# A nanobody interface on the mRNA interferase YoeB

A phenylalanine in the N-terminal loop marked this site on the mRNA interferase YoeB (Terrabacteria group), offering an aromatic ring beside a largely polar, partly helical surface. All structures and binding effects described here were computed, and none was tested by experiment.

Target sequence: MNFNTRGGLKLQIEISNKKLGKKLYDLNALSKDIGFEMAKKLKQRISELDAAENFKEYLDTGLGDPHPLVGNLDKHFGIKINKNYRLIVEPLSEKLDNNSLKKCEKVNLKGVADYHDGKCEWLIP

Starting nanobody: QLQLVESGGGLVQAGGSMRLSCAASRNISSDRMGWHRQAPGKQRELVAKILGRSISYADSVKGRFTISRDNTKNTVYLQMNSLKVEDTAVYYCAAYDLLEMRKYWGQGTQVTVSS

Computed backbone of the complex, before any changes:
């Protein structure tokens, strides 16, 4: 049975970095790198993104307390996975207003980082 | 491993109101929950869904129906106002477990709207 009445329309998750993509789909490898609890939460966040029809719908969930980032991560969002680390995503949208994000059906996963006071320290890749 | 039990259906006059409940056998705060309905001779259709604070409705029920969730009671509700004869259907509670990637359905509850 299918929750979506619009068949195949849903937020598409793109991962441009091949090594990152392999790691995100290999729970054992990911757990060795970042620990089981963080790997499980990261998988949960990805499943939550995958369940949305567009990026605005994901933002409306409030899950992971998503918020826009600044500086060299302009046009990216941080999605909390634990106290220190966030999943960094880039909605593939020209503008970030509500109407544009309702039409945004693709995001690119950039990695996991400690984002603190405008500074970004990557954990993966 | 998730059981869903709907209640609250029955007969109601057009223009009336009715509240459906869906009791879950475990905590559902991390699940995408939804209400679907199936009228005689029609395909089952999504009526409303909720994940976290995100809520959406089918166009045919916007402004009349409200989905809500009480996580302390593991229960999802569908408040149906200004009911129309065309709302007559079996209403199903559904859950999508996003960790296990599995879907669960209740048995359904009949809602009949008379003119």
């Amino acid at each position: 049975m299918n929750f979506n009445t619009r068949g195949g329309l849903k937020l598409q998750i793109e991962i441009s970095n091949k090594k990152l993509g392999k790691k995100l789909y290999d729970l054992n490898a990911l757990s060795k790198d970042i620990g089981f609890e963080m790997a499980k939460k990261l998988k949960q966040r990805i499943s939550e993104l995958d369940a949305a029809e567009n990026f605005k719908e994901y933002l409306d969930t409030g899950l992971g307390d998503p918020h826009p980032l600044v500086g060299n991560l302009d046009k990216h969002f941080g999605i909390k996975i634990n106290k220190n680390y966030r999943l960094i995503v880039e909605p593939l949208s020209e503008k970030l207003d509500n109407n544009s994000l309702k039409k945004c059906e693709k995001v690119n996963l950039k990695g996991v980082a400690d984002y603190h006071d405008g500074k970004c320290e990557w954990l993966i890749p | 491993q998730l059981q869903l039990v709907e209640s609250g259906g029955g007969l109601v006059q057009a223009g009336g109101s009715m509240r459906l409940s869906c009791a879950a056998s475990r905590n559902i705060s991390s699940d995408r929950m939804g209400w679907h309905r199936q009228a005689p001779g029609k395909q089952r259709e999504l009526v409303a869904k909720i994940l976290g604070r995100s809520i959406s409705y089918a166009d045919s029920v916007k402004g009349r129906f409200t989905i809500s969730r009480d996580n302390t009671k593991n229960t999802v509700y569908l408040q149906m106002n200004s009911l129309k004869v065309e709302d007559t259907a079996v209403y199903y509670c559904a859950a999508y477990d996003l960790l296990e990637m599995r879907k669960y359905w209740g048995q359904g509850t009949q809602v009949t709207v008379s003119s």

Numbering is sequential along each chain and follows no antibody scheme. Initially, binder H36 and K103 lay against target F3, binder R32 and L98 met the helix around target A51, and CDR2 reached from target E53 to L63. Each step was compared with its parent, the best design up to that point.

## CDR1 and the other binding loops

Step 1, L99A/K103Y, gave a poorer predicted binder. In the parent's CDR3, K103 rested against target F3, while L99 had no stable partner. Tyrosine can stack with phenylalanine, but the variant could not be placed reliably on the target, so no such pairing was established.

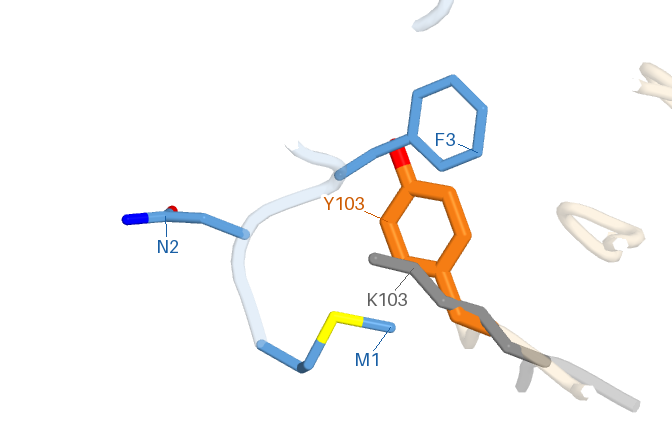
K103Y beside target M1, N2 and F3, with the old side chain in gray, the new one in orange and target residues in blue. The close-ups each come from a single predicted structure, whose polar contacts are dashed; only those that persist from model to model count as bonds in the text.

In step 2, R32W/R53V was predicted to weaken binding. Binder R32 had hydrogen-bonded to the backbone of target A51, and binder R53, in CDR2, had shared a main-chain hydrogen bond with target T61. The new contacts were uncertain, although tryptophan may have lacked arginine's flexible reach toward the backbone.

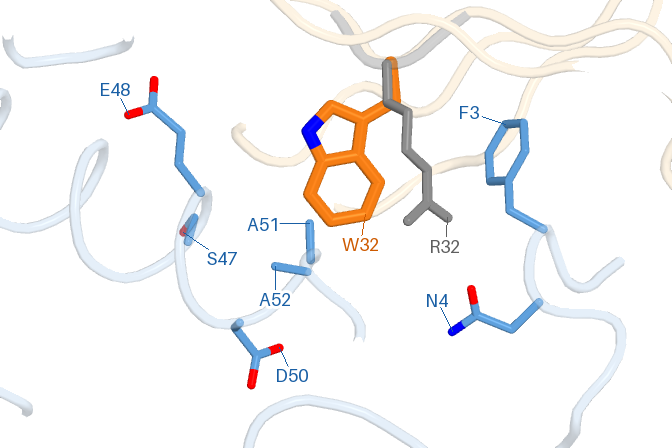
R32W, overlaid on the parent's pose, near target F3, D50 and A51.

R32S/S54R, in step 3, also produced a poorer predicted binder. It shortened the residue that reached target A51 and enlarged CDR2's S54, which had nestled against target D60 and T61 with a main-chain bond to D60. No dependable arrangement emerged; lost reach and crowding were both plausible causes.

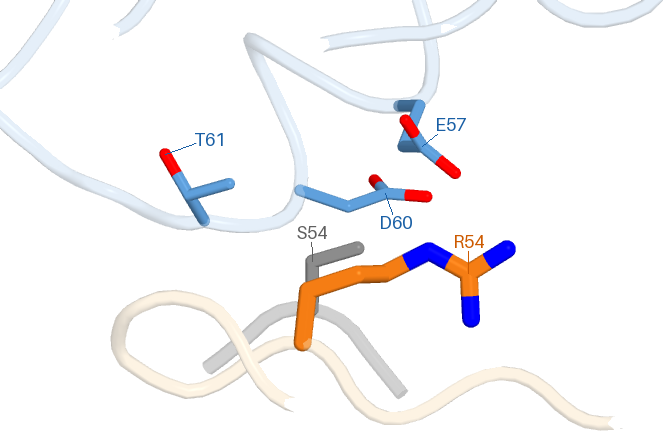
S54R beside target E57, D60 and T61.

Step 4 introduced S30I/L99T, and predicted binding weakened. Binder S30, in CDR1, had only grazed target Q44, and binder L99 had made no lasting contact. These sparse interactions did not explain the decline, and the variant's position was unresolved.

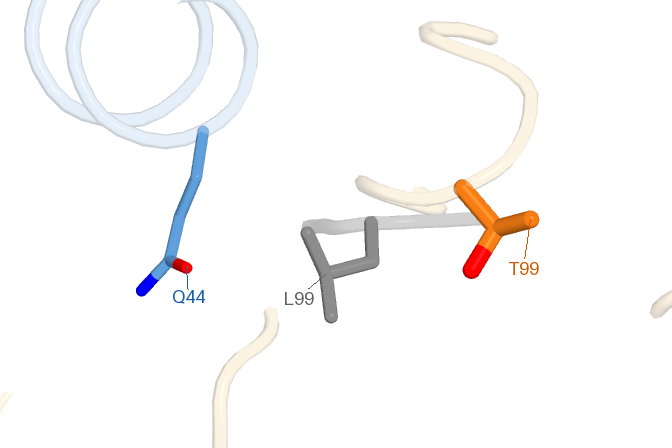
L99T with target Q44.

With S30K/S54T, step 5 yielded a poorer predicted binder whose orientation was unclear. Lysine added positive charge to a position near target Q44. Threonine kept the hydroxyl of binder S54 but added a branching methyl group, which may have fitted badly against target D60 and T61.

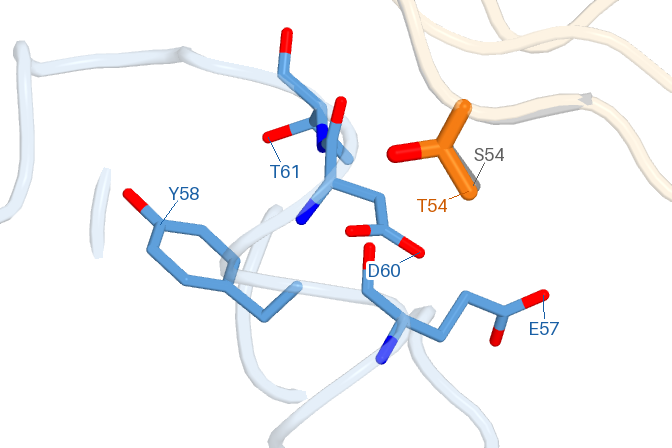
S54T, superimposed on the parent's pose, near target E57, Y58, D60 and T61.

## The rim of the interface

The edits of step 6, S56E/M101Y, were predicted to weaken binding. In the parent, S56 of CDR2 had brushed target E57, and M101 of CDR3 had skimmed target S47 and D50. Repulsion between the two glutamates was conceivable, but no trustworthy complex was available to support it.

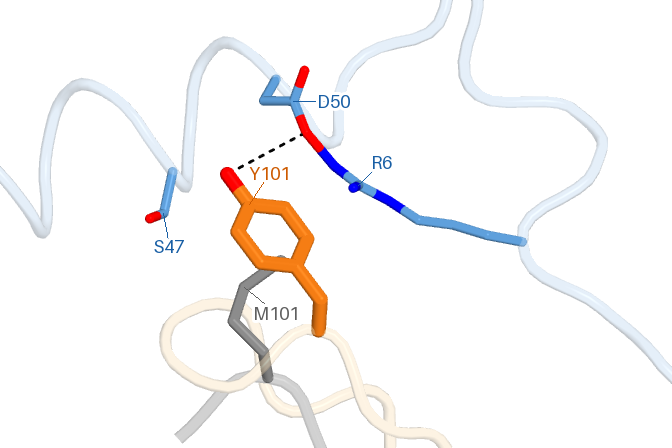
M101Y near target R6, S47 and D50.

Step 7 combined Y96S/L99K and gave a poorer predicted binder. CDR3 exchanged an aromatic and an aliphatic side chain for polar ones, and the binding mode became uncertain. Neither original residue had touched the target consistently, so the contacts offered no explanation.

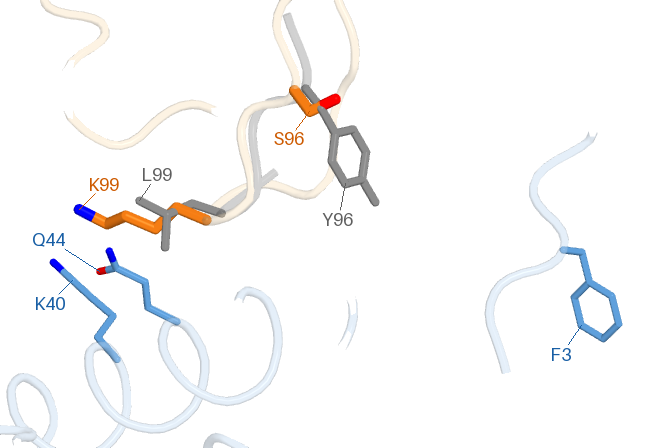
Y96S/L99K with target F3, K40 and Q44.

In step 8, S56N/A94Y weakened predicted binding. Asparagine put a neutral amide at the binder position bordering target E57, while tyrosine added bulk at the base of CDR3, where A94 had lacked a regular partner. That bulk may have disturbed the loop, though the variant's placement was too doubtful to tell.

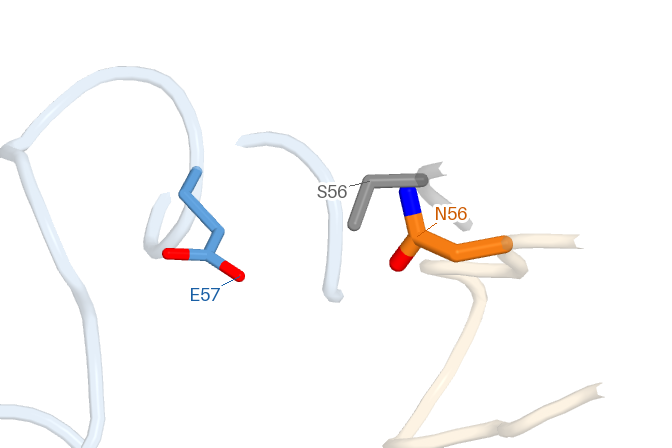
S56N beside target E57.

## CDR2 and the target's acidic patch

L51R/A94M made the design of step 9 a poorer predicted binder, with no well-defined complex. Binder L51 had formed a nonpolar contact with target T61 and L63, a setting probably ill suited to charged arginine. The accompanying enlargement of binder A94 could also have contributed.

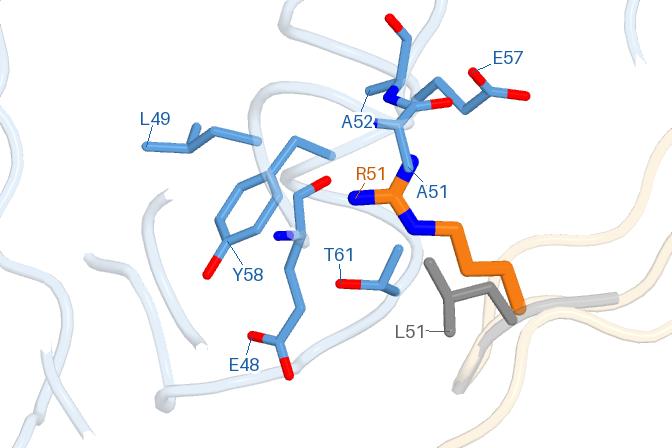
L51R, overlaid on the parent's pose, among target E48, A51, Y58 and T61.

Step 10, R53Q/L99Y, was predicted to weaken binding. Binder R53 had bonded to target T61 through its main chain, which glutamine could in principle also do, and binder L99 had been largely unengaged. With the new geometry unsettled, the cause remained unclear.

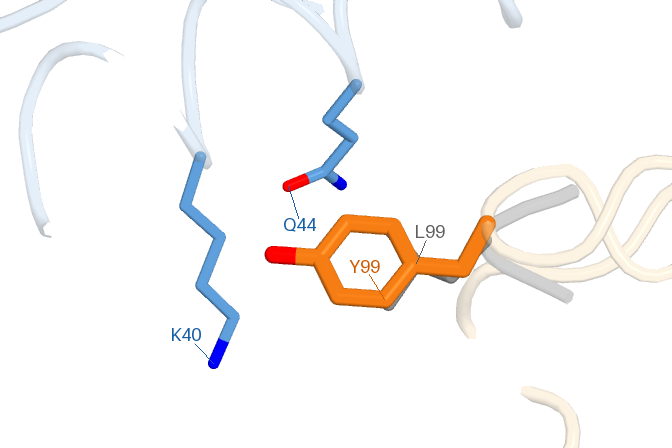
L99Y near target K40 and Q44.

In step 11, K49L/R53T resulted in a poorer predicted binder. Binder K49 had formed salt bridges with target E53 and E57, which leucine cannot make, and threonine introduced branching at the position bonded to target T61. Lost charge pairing was a reasonable explanation, although the variant found no convincing orientation.

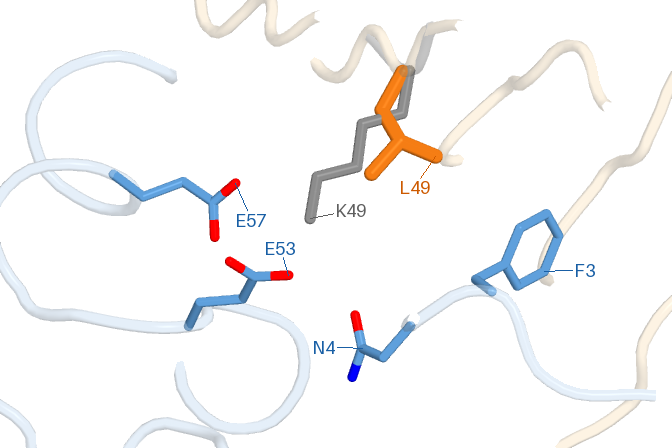
K49L, laid onto the parent's pose, with target F3, N4, E53 and E57.

Step 12 brought S54D/A94V, and predicted binding again weakened. Aspartate placed a negative charge at the binder position adjoining target D60, possibly causing repulsion, while valine enlarged a residue with no persistent target contact. Neither new side chain could be located with confidence.

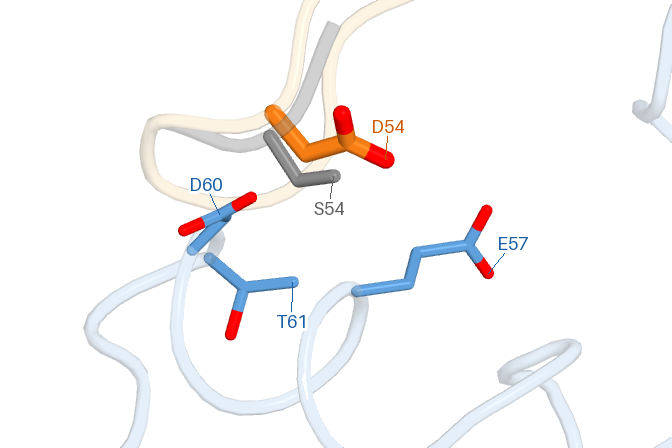
S54D beside target E57, D60 and T61.

The K49E/S54Y variant of step 13 was a poorer predicted binder. It reversed the charge that had paired with target E53 and E57 and put a large ring where serine had met target D60 and T61. Repulsion and crowding were both possible, and the ill-defined complex did not distinguish them.

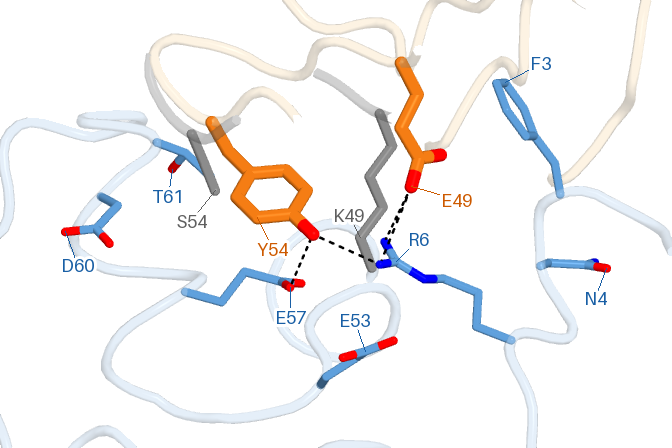
K49E/S54Y with target residues including E53, E57, D60 and T61.

S56G/A95M, in step 14, was predicted to weaken binding. Glycine removed the small side chain near target E57, and methionine enlarged a CDR3 residue that had no steady partner. The variant's fit was indeterminate, and the old contacts suggested no clear reason. The starting nanobody remained the parent.

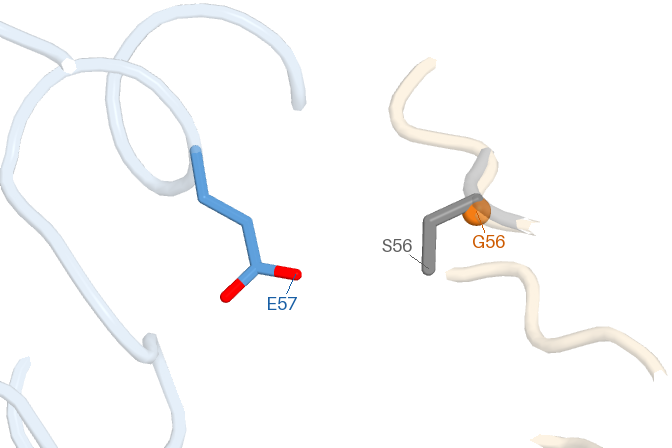
S56G, superimposed on the parent's pose, beside target E57.

## The target's N-terminal loop and helix face

Step 15, M101R/K103D, gave a better predicted binder. Where binder M101 had scarcely reached target S47 and D50, R101 formed a salt bridge with D50. Binder D103 kept the contact with target F3, added one with N2 and hydrogen-bonded to the F3 backbone, as suits a loop with exposed peptide groups. Either gain may have outweighed the loss of binder L98's backbone hydrogen bond to target S47. Both edits were carried forward.

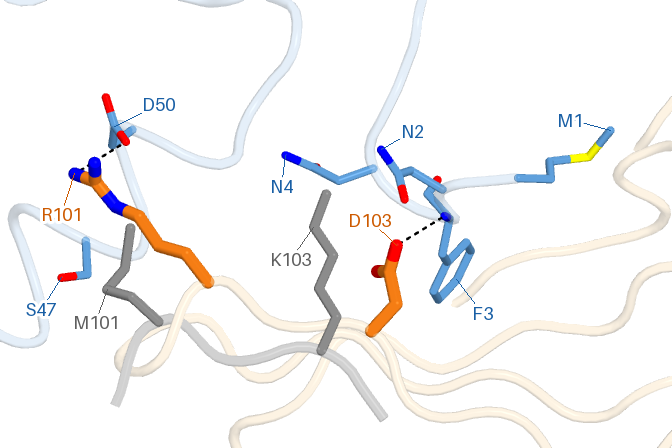
M101R/K103D with target M1, N2, F3, N4, S47 and D50.

In step 16, S30D/E100I was predicted to strengthen binding greatly. Binder D30 made a backbone hydrogen bond to target Q44, which serine had only grazed, whereas I100, like the glutamate before it, had no stable target contact. Nearby, binder L98 regained its bond to target S47 but left A51, binder L99 settled against target K40, and binder R101 against target S47. Isoleucine may have helped indirectly by reshaping CDR3, though the two edits were never separated. This variant became the parent.

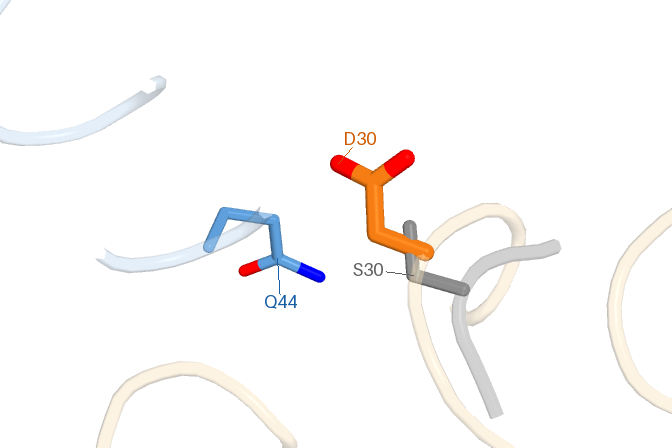
S30D beside target Q44.

R32L/L99A, in step 17, produced a much poorer predicted binder. Binder L32 retained arginine's contact with target F3 but lost the hydrogen bond to the A51 backbone. Binder L99 had by now lain against target K40 and K43, whose long methylene chains can accommodate leucine, and alanine kept neither contact. Binder R101 also lost its packing with target S47. The helix was probably held less well as a result, and the parent was retained.

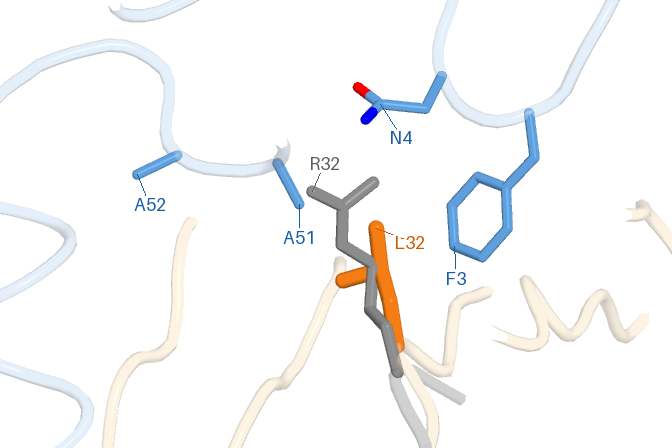
R32L near target F3, N4, A51 and A52.

Step 18 introduced Y96Q/R101E, which was predicted to strengthen binding. In the parent, Y96 had come to touch target F3 and N4 and to hydrogen-bond with N4; Q96 kept only the F3 contact. Binder E101 gave up the salt bridge to target D50 and merely brushed K43 and S47. Packing was also lost between binder R44, A94 and L98 and target M1, F3 and S47, respectively.

In exchange, binder H36 and K49 gained hydrogen bonds to the backbones of target N2 and F3, respectively, and binder L46 met F3. A better-seated N-terminal loop may explain the improvement, since the edited residues' own contacts did not. Both edits were kept.

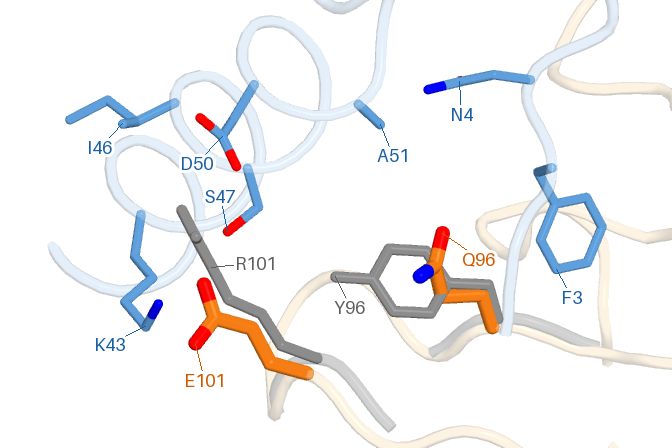
Y96Q/R101E with target residues including F3, N4, K43, S47 and D50.

With R32V/K49H, step 19 gave a much poorer predicted binder. In the parent, both residues had touched target F3; R32 had bonded to the target's backbone at A51, and K49 to its backbone at F3 while pairing with target E53 and E57. Valine and a shorter, mostly neutral histidine probably could not replace these links, although no reliable complex was obtained. The edits were discarded.

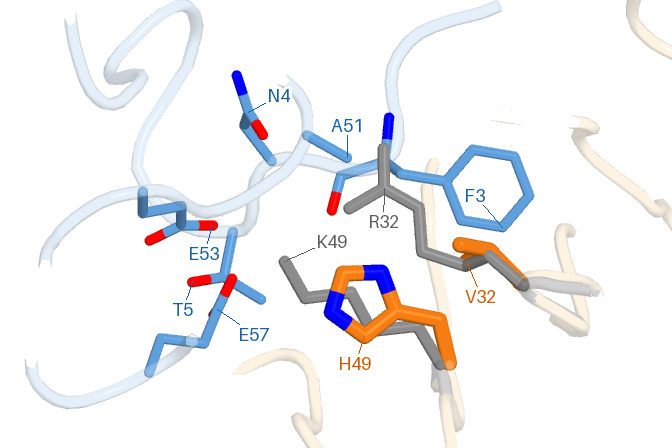
R32V/K49H, overlaid on the parent's pose, near target F3, A51, E53 and E57.

## The interface as a whole

The best design came from step 18. It carried S30D/Y96Q/E100I/M101E/K103D and was a far better predicted binder than the starting nanobody, with a confidently modeled interface.

Final nanobody: QLQLVESGGGLVQAGGSMRLSCAASRNISDDRMGWHRQAPGKQRELVAKILGRSISYADSVKGRFTISRDNTKNTVYLQMNSLKVEDTAVYYCAAQDLLIERDYWGQGTQVTVSS

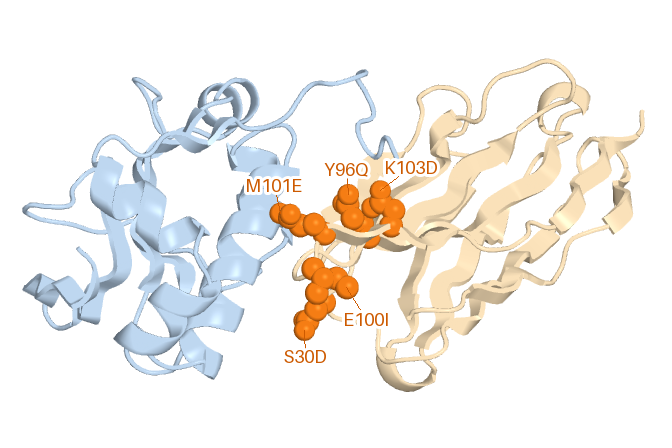
The final complex, with the target in pale blue, the binder in pale orange and side chains that differ from the start as orange spheres.

Because all edits came in pairs, preferences at single positions remained inferences. The predictions favored enclosing target F3 with binder R32, H36, L46, K49 and Q96, while binder A94, D103 and W105 met target M1. Leucines supplied nonpolar packing: binder L51 on target T61 and L63, L98 on target E48 and A51, and L99 on target K40 and K43. Improved designs carried aspartate at binder positions 30 and 103 and isoleucine at 100. Position 101 accepted either charge, so its salt bridge to target D50 appeared dispensable.

The predictions also consistently favored long, positive side chains at binder positions 32 and 49, reaching the target's A51 backbone and its E53 and E57 carboxylates, together with a small serine at binder position 54 beside the main-chain bond from R53 to target T61. They argued against replacing binder R32, K49, L51 or L99, adding bulk or charge at binder S54, and enlarging the alanines at the base of CDR3.